# Substitutions in a minibinder against ribonuclease VapC

Target, bacterial ribonuclease VapC: MGQLVMASSSIIYIDTSIFIYTVEGNPDYYSLLQPLWSKFQLGEIEIISSELILMETLVVPLRNANNALIADYEQLLLSSDMRLISISQSVLSQAATLRATTNLKTPDAIHAATALSVNCTQFITNDKAFRNVSGLPVVVLSEVLAS

Starting binder: KKKLTKAERFFLIQLIRYLDDKENGEDDEEAKDLIRKMADYLKRKYGIYYENSDYGDYDAFRDFIKSIL

Backbone model:
Amino acid sequence: MGQLVMASSSIIYIDTSIFIYTVEGNPDYYSLLQPLWSKFQLGEIEIISSELILMETLVVPLRNANNALIADYEQLLLSSDMRLISISQSVLSQAATLRATTNLKTPDAIHAATALSVNCTQFITNDKAFRNVSGLPVVVLSEVLAS
Amino acid sequence: KKKLTKAERFFLIQLIRYLDDKENGEDDEEAKDLIRKMADYLKRKYGIYYENSDYGDYDAFRDFIKSIL
């Protein structure tokens, strides 16, 4: 059973699935993710994502009128020191290139392009498709859990 | 008056849940290190003291966090 390995001062990019696992308490991953969030809280690492996650995490809770879950996502995203990167023209142009050269869909291409723009130390996801992106330091959660 | 942020409260609740899955006194160096560091963080930033030096007493730390949430 593996563990996430993160050096002090690492810049960790996480995709939307990681936020969902955290906020909704995914029973398979919440223990694996605890050191990530504790180190972030302690200031030992930076956690970065795209502003796109504001839309991605809220769609289902809004559809279901789940006000408690909406509040939980907002607490994590808006009141923490986590850095959310704006979707710039530069990011969109790179995302288009990634869509043209990989099988990534638009949200994933925006995440990958954003992560490349900040030169993250690790890109944590549970979607193996991100490995198709050259230069992206992908860590797949399910593979860490199995190792 | 310094108050824990909403994000800090959220992450402390997650830490308590993580500790709930462990047997009290279990020899888990990572859990003990997280408790030590989090206790130091609360002291430095908020002046909130955890006075138990046995970081393997996960039940005591959980009860402490519950008292400040």

All structures and changes in binding were predicted by computation, and none was confirmed by measurement.

1. Following the binder substitutions Phe11 to Ser, Tyr18 to Leu and Lys37 to Phe, predicted binding fell below that of the starting design. Phe11 had rested against target Trp37, Phe40, Gln41 and Leu76, Tyr18 against target Ser31 and Gln34, and Lys37 had formed a salt bridge with target Glu44. Serine seemed too small and polar for the largely hydrophobic patch around Phe11, but no reliable pose emerged to show this.

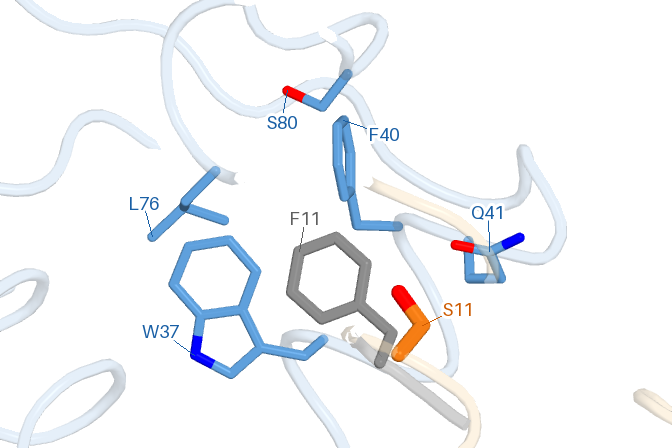
Phe11 to Ser, laid onto the earlier pose, with the old side chain gray, the new one orange, and target Trp37, Phe40, Gln41, Leu76 and Ser80 blue. The close-ups each come from a single predicted structure, whose polar contacts are dashed; only those that persist from model to model count as bonds in the text.

2. The variant with Glu8 to Leu, Tyr18 to Thr and Asp21 to Asn was predicted to be less able to bind than the starting design. The original residues, all on helix 1, had met target Gln41, Ser31 and Gln34, and Tyr30, respectively. The variant could not be placed with confidence, though threonine plausibly lacked the reach of the tyrosine ring.

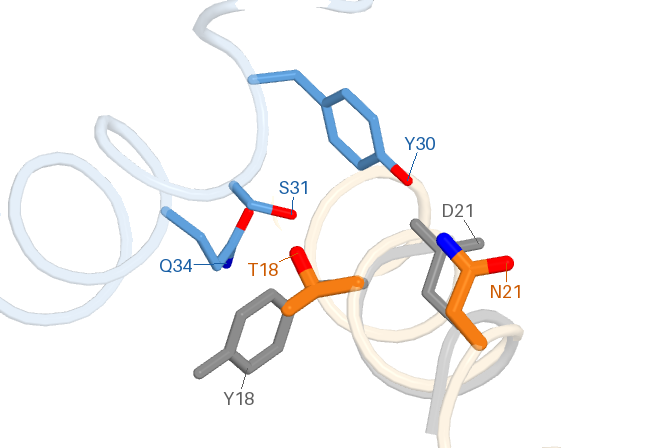
Tyr18 to Thr and Asp21 to Asn, laid onto the earlier pose, with target Tyr30, Ser31 and Gln34.

3. The binder with Ala7 to Met, Phe10 to Tyr and Gln14 to Glu underperformed the starting design in the predictions. Ala7 had sat against target Ser80, Phe10 against target Thr22, Val23 and Leu76, and Gln14 had grazed the surface. Extra bulk, a hydroxyl or a charge may have been hard to bury there, but the pose was too uncertain to tell.

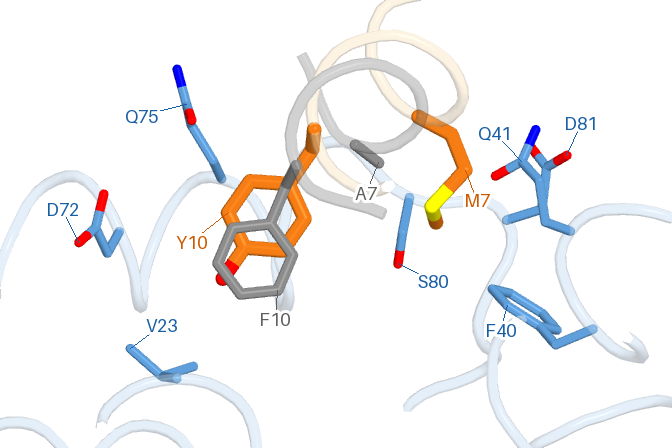
Phe10 to Tyr and Ala7 to Met, with target residues including Val23, Gln75 and Ser80.

4. With Glu8 to Asp, binding was expected to improve. Glutamate had simply leaned on target Gln41, whereas aspartate formed a hydrogen bond with it. Removing a methylene kept the charge and probably positioned the carboxylate better for the target's amide. This variant became the best design so far.

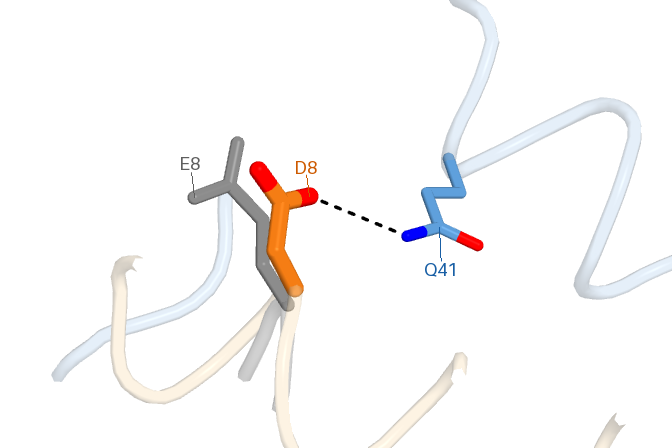
Glu8 to Asp, with target Gln41.

5. The Leu15 to Met variant, modelled with the target, seemed to bind about as well as the best design so far. Both side chains lay against target Gln34, as might be expected of similarly sized nonpolar residues. Elsewhere, gains such as Leu34 meeting target Pro35 came with losses such as the hydrogen bond from Glu30 to target Gln3. Leu15 was kept.

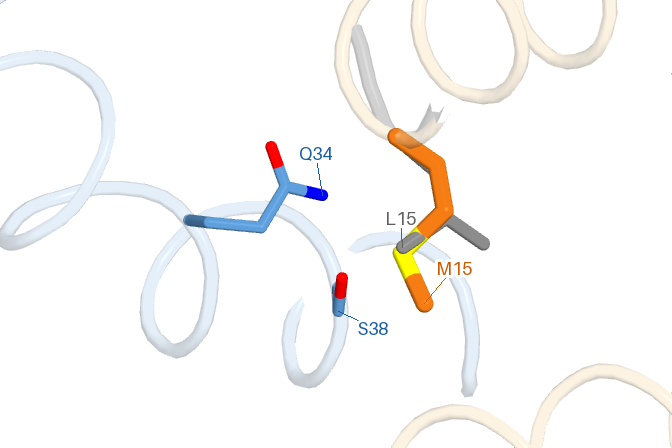
Leu15 to Met, with target Gln34 and Ser38.

6. The binder was changed by Asp8 to His, Gln14 to Phe and Tyr18 to Ser, and what followed was a large predicted impairment. In the best design so far, Gln14 hydrogen-bonded to target Tyr30, which a phenylalanine side chain could not do. The Asp8 hydrogen bond and the packing of Tyr18 were also at stake, and without a dependable pose the causes stayed unresolved.

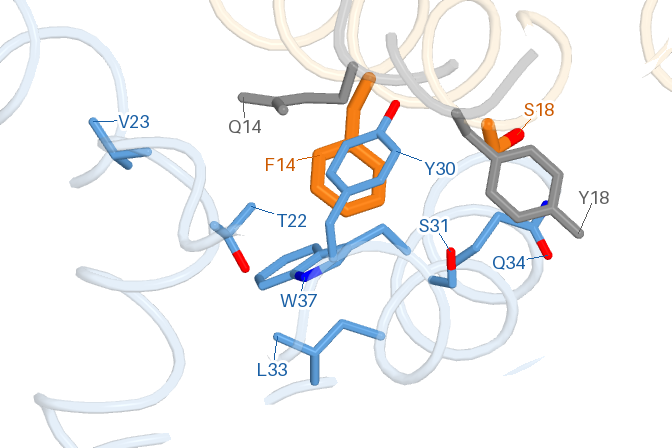
Gln14 to Phe and Tyr18 to Ser, with target residues including Tyr30, Ser31 and Gln34.

7. Following Arg17 to Leu, Glu30 to Asn and Tyr41 to Asn, computed binding was severely impaired. Arg17 had lain against target Tyr30, Glu30 had hydrogen-bonded to target Gln3, and Tyr41 had covered target Gln41 and Leu42. Each replacement was shorter and may have fallen short of its partners, although no trustworthy complex was obtained.

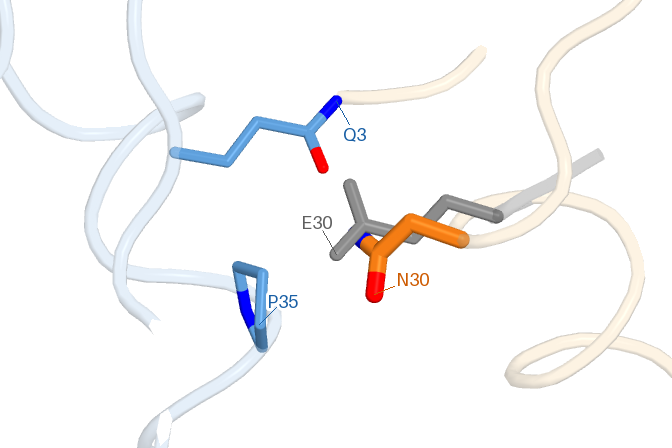
Glu30 to Asn, with target Gln3 and Pro35.

8. The Leu15 to Arg variant was predicted to be far less able to bind. Leucine had packed against target Gln34, and with arginine the binder found no convincing placement. Since methionine had been tolerated, this site probably needed a moderately sized nonpolar side chain and could not house a long, charged one.

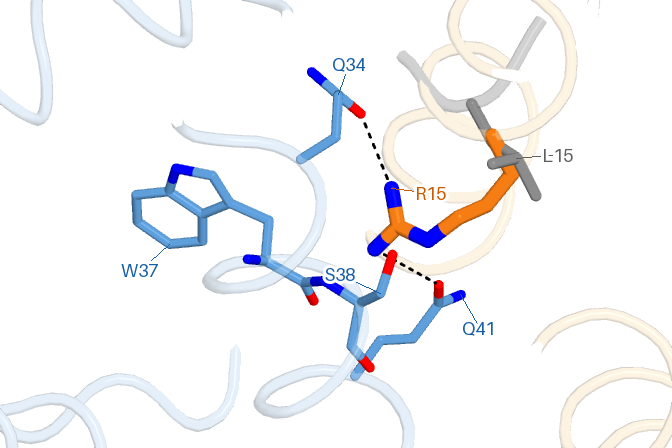
Leu15 to Arg, with target Gln34, Trp37, Ser38 and Gln41.

9. The binder with Glu23 to Lys roughly matched the best design so far in predicted binding. Neither residue made lasting contact with the target from this loop, which probably explained why reversing the charge mattered so little. The substitution was not kept.

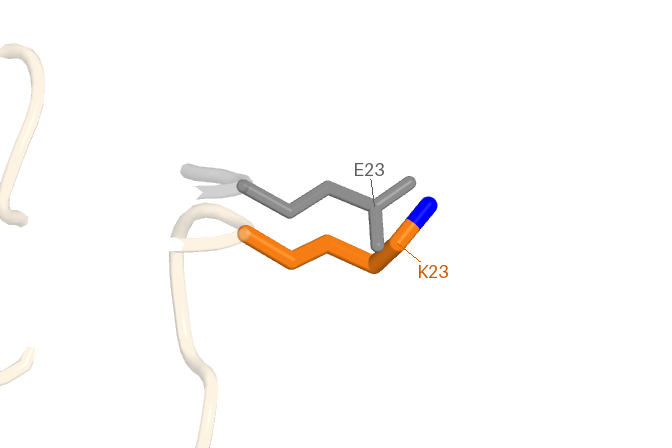
Glu23 to Lys, with no target residue near enough to draw.

10. With Asp8 to Gln, Gln14 to Trp and Glu26 to Leu, binding was expected to be badly compromised. Asp8 and Gln14 had hydrogen-bonded to target Gln41 and Tyr30, respectively, while the loop residue Glu26 had no stable partner. The new pose was unreliable. As in variant 6, an aromatic ring at position 14 may have crowded the interface, but both variants also replaced Asp8.

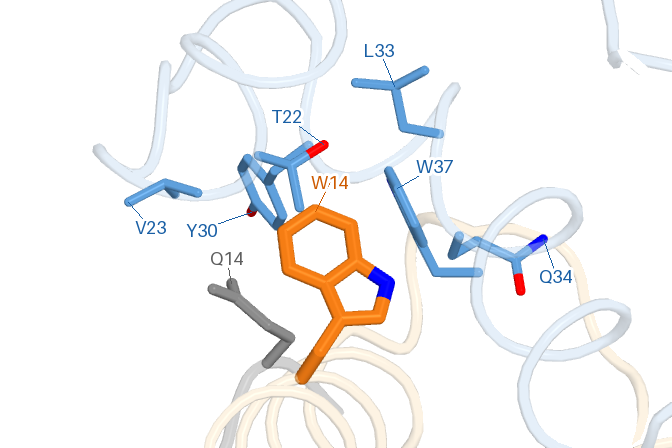
Gln14 to Trp, with target residues including Thr22, Tyr30 and Trp37.

11. The Phe11 to Met variant, modelled with the target, appeared to be a much weaker binder. It gave no well-defined pose, whereas phenylalanine had nestled against target Trp37, Phe40, Gln41 and Leu76. Because methionine is also hydrophobic, this lone substitution suggested that the patch needed the broad, rigid face of a ring, which serine in variant 1 had lacked too.

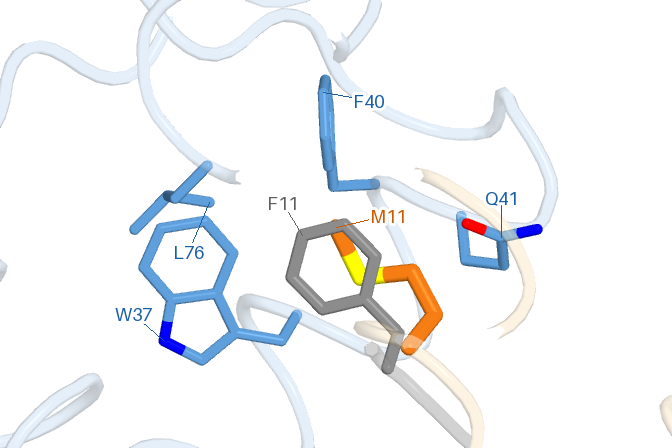
Phe11 to Met, with target Trp37, Phe40, Gln41 and Leu76.

12. The binder was changed by Lys6 to Asp, Ile13 to Arg and Asp33 to Glu, and predicted binding was enhanced. Ile13 had only brushed target Tyr30, but the longer, polar Arg13 hydrogen-bonded to target Gln75. Asp6 largely gave up the contact Lys6 had made with that glutamine, and position 33 stayed out of the interface. Elsewhere, Arg17 gained a hydrogen bond to the backbone of target Thr22, and Glu30 lost its bond to target Gln3. Arg13 was a plausible contributor but was never tested alone. All three substitutions were carried forward with Asp8.

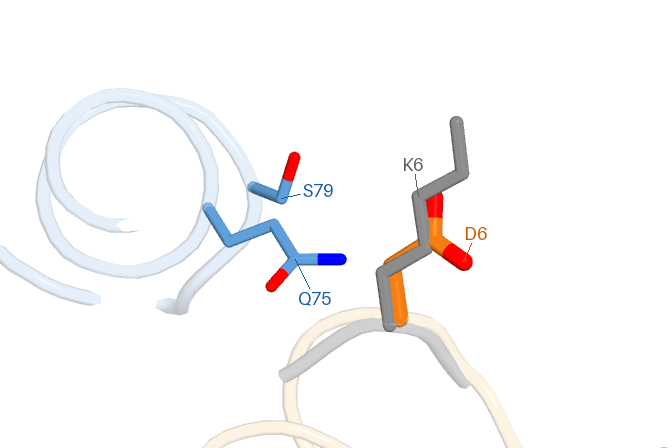
Lys6 to Asp, with target Gln75 and Ser79.

13. Following Ala7 to Ile, Arg17 to His and Lys37 to Asn, predicted binding fell far below that of variant 12. Ile7 reached target Leu76 as well as Ser80, but His17 lost target Thr22 and Tyr30, and Asn37 lost target Leu42 and the salt bridge to Glu44. The binder shifted, parting Phe10 from target Leu76 and Phe11 from target Phe40. The long, basic side chains may have helped hold it in register.

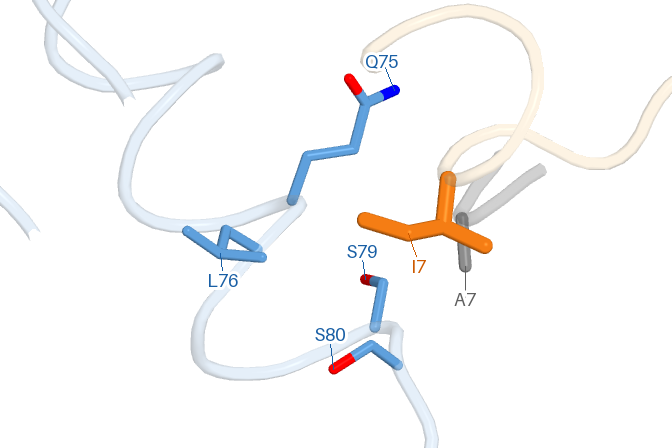
Ala7 to Ile, with target Gln75, Leu76, Ser79 and Ser80.

14. The Asn24 to Pro variant was predicted to leave the binder about as able to bind. This loop position had no persistent target contact before or after, and apparently tolerated proline's restricted backbone, although Phe10 lost touch with target Val23. Asn24 was retained.

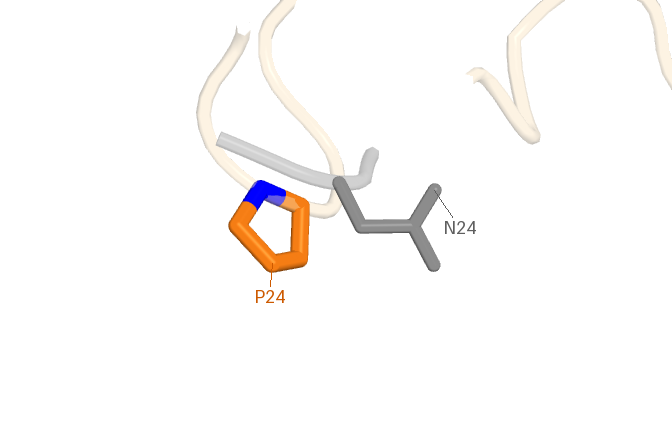
Asn24 to Pro, with no target residue near enough to draw.

15. The binder with Asp21 to Gln, Glu30 to Thr and Lys37 to Arg greatly underperformed the best design so far in the predictions. Gln21 lost the hydrogen bond to target Tyr30, and Thr30 no longer met target Gln3 and Pro35. Arg37 remained positive yet made no salt bridge to target Glu44, hinting that charge alone was insufficient. The binder moved, and a new salt bridge from Arg17 to target Asp72 evidently did not compensate.

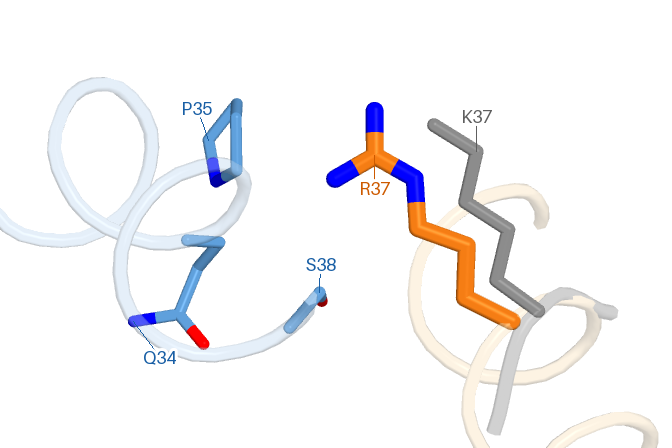
Lys37 to Arg, with the old binder laid onto the new pose, beside target Gln34, Pro35 and Ser38.

16. With Lys37 to Phe alone, binding was expected to be compromised. The ring packed against target Ser38, Gln41 and Leu42 but could not pair with target Glu44. The binder again shifted, gaining hydrogen bonds from Gln14 to the target backbone while losing the one from Asp8 to target Gln41. Lysine probably suited this site by offering both a hydrocarbon stem for packing and a well-placed charge.

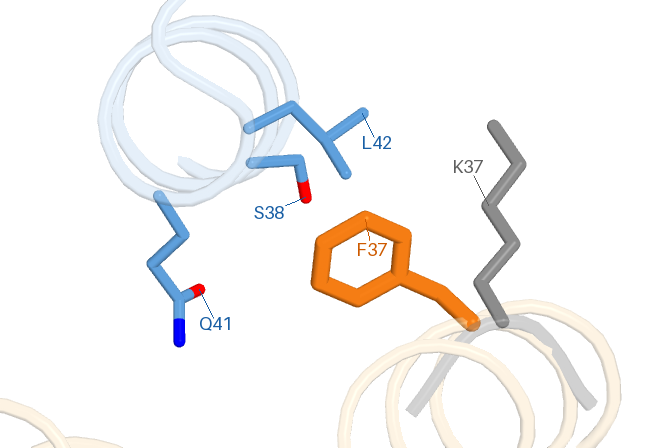
Lys37 to Phe, with the old binder laid onto the new pose, beside target Ser38, Gln41 and Leu42.

17. The variant with Lys32 to Arg, Leu42 to Tyr and Ile65 to Leu, modelled with the target, appeared to bind more strongly than the best design so far. None of the replaced residues had engaged the target consistently, and of the new ones only Tyr42 reached it, grazing target Gln41. The contacts did not explain the gain. All three substitutions were kept.

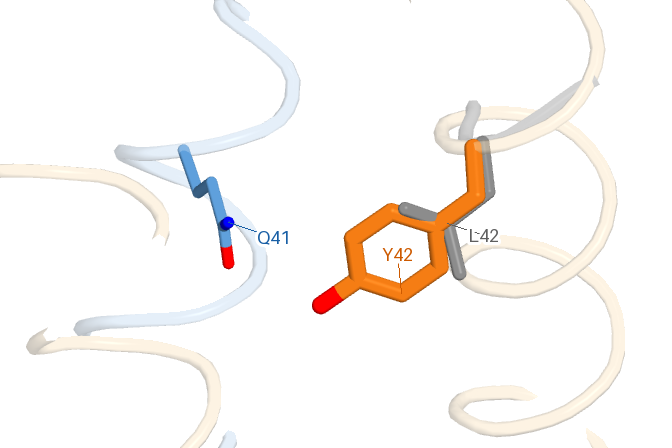
Binder Leu42 to Tyr, with target Gln41.

Variant 17 was the best design overall, with a confidently modelled interface and far better predicted binding than the start. It carried Lys6 to Asp, Glu8 to Asp, Ile13 to Arg, Lys32 to Arg, Asp33 to Glu, Leu42 to Tyr and Ile65 to Leu.

Final binder: KKKLTDADRFFLRQLIRYLDDKENGEDDEEARELIRKMADYYKRKYGIYYENSDYGDYDAFRDFLKSIL

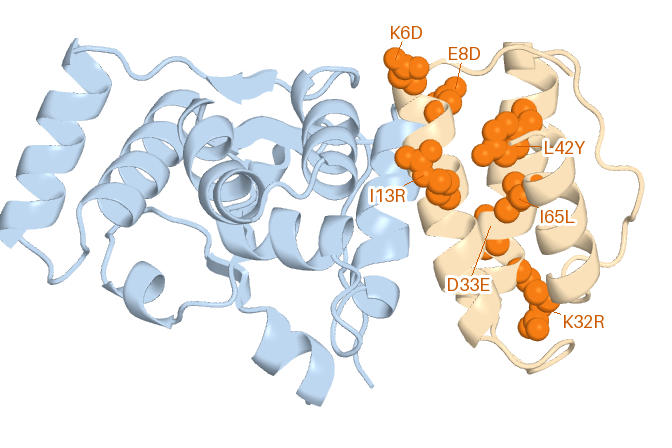
The final complex, with the target pale blue, the binder pale orange and the side chains that differ from the start as orange spheres.

The predictions favored a nonpolar center on binder helix 1: an aromatic ring at position 11 for target Trp37, Phe40 and Leu76, Phe10 against target Val23 and Leu76, and leucine or methionine at position 15 for target Gln34, beside the ring of Tyr18. Around it they favored polar side chains of suitable length: a short Asp8 for target Gln41, Arg17 for the backbone of target Thr22, and Asp21 for target Tyr30. In the final model, Arg13 also hydrogen-bonded to target Gln75 and formed a salt bridge with target Asp72. On helix 2, the favored arrangement paired Lys37 with target Glu44 and set Met38 and Tyr41 over target Gln41 and Leu42.

Single substitutions argued against methionine at binder position 11, arginine at 15 and phenylalanine at 37. Large rings at position 14 and replacements of Arg17, Tyr18, Asp21 or Glu30 were also disfavored, but only in combinations, so their individual costs remained uncertain.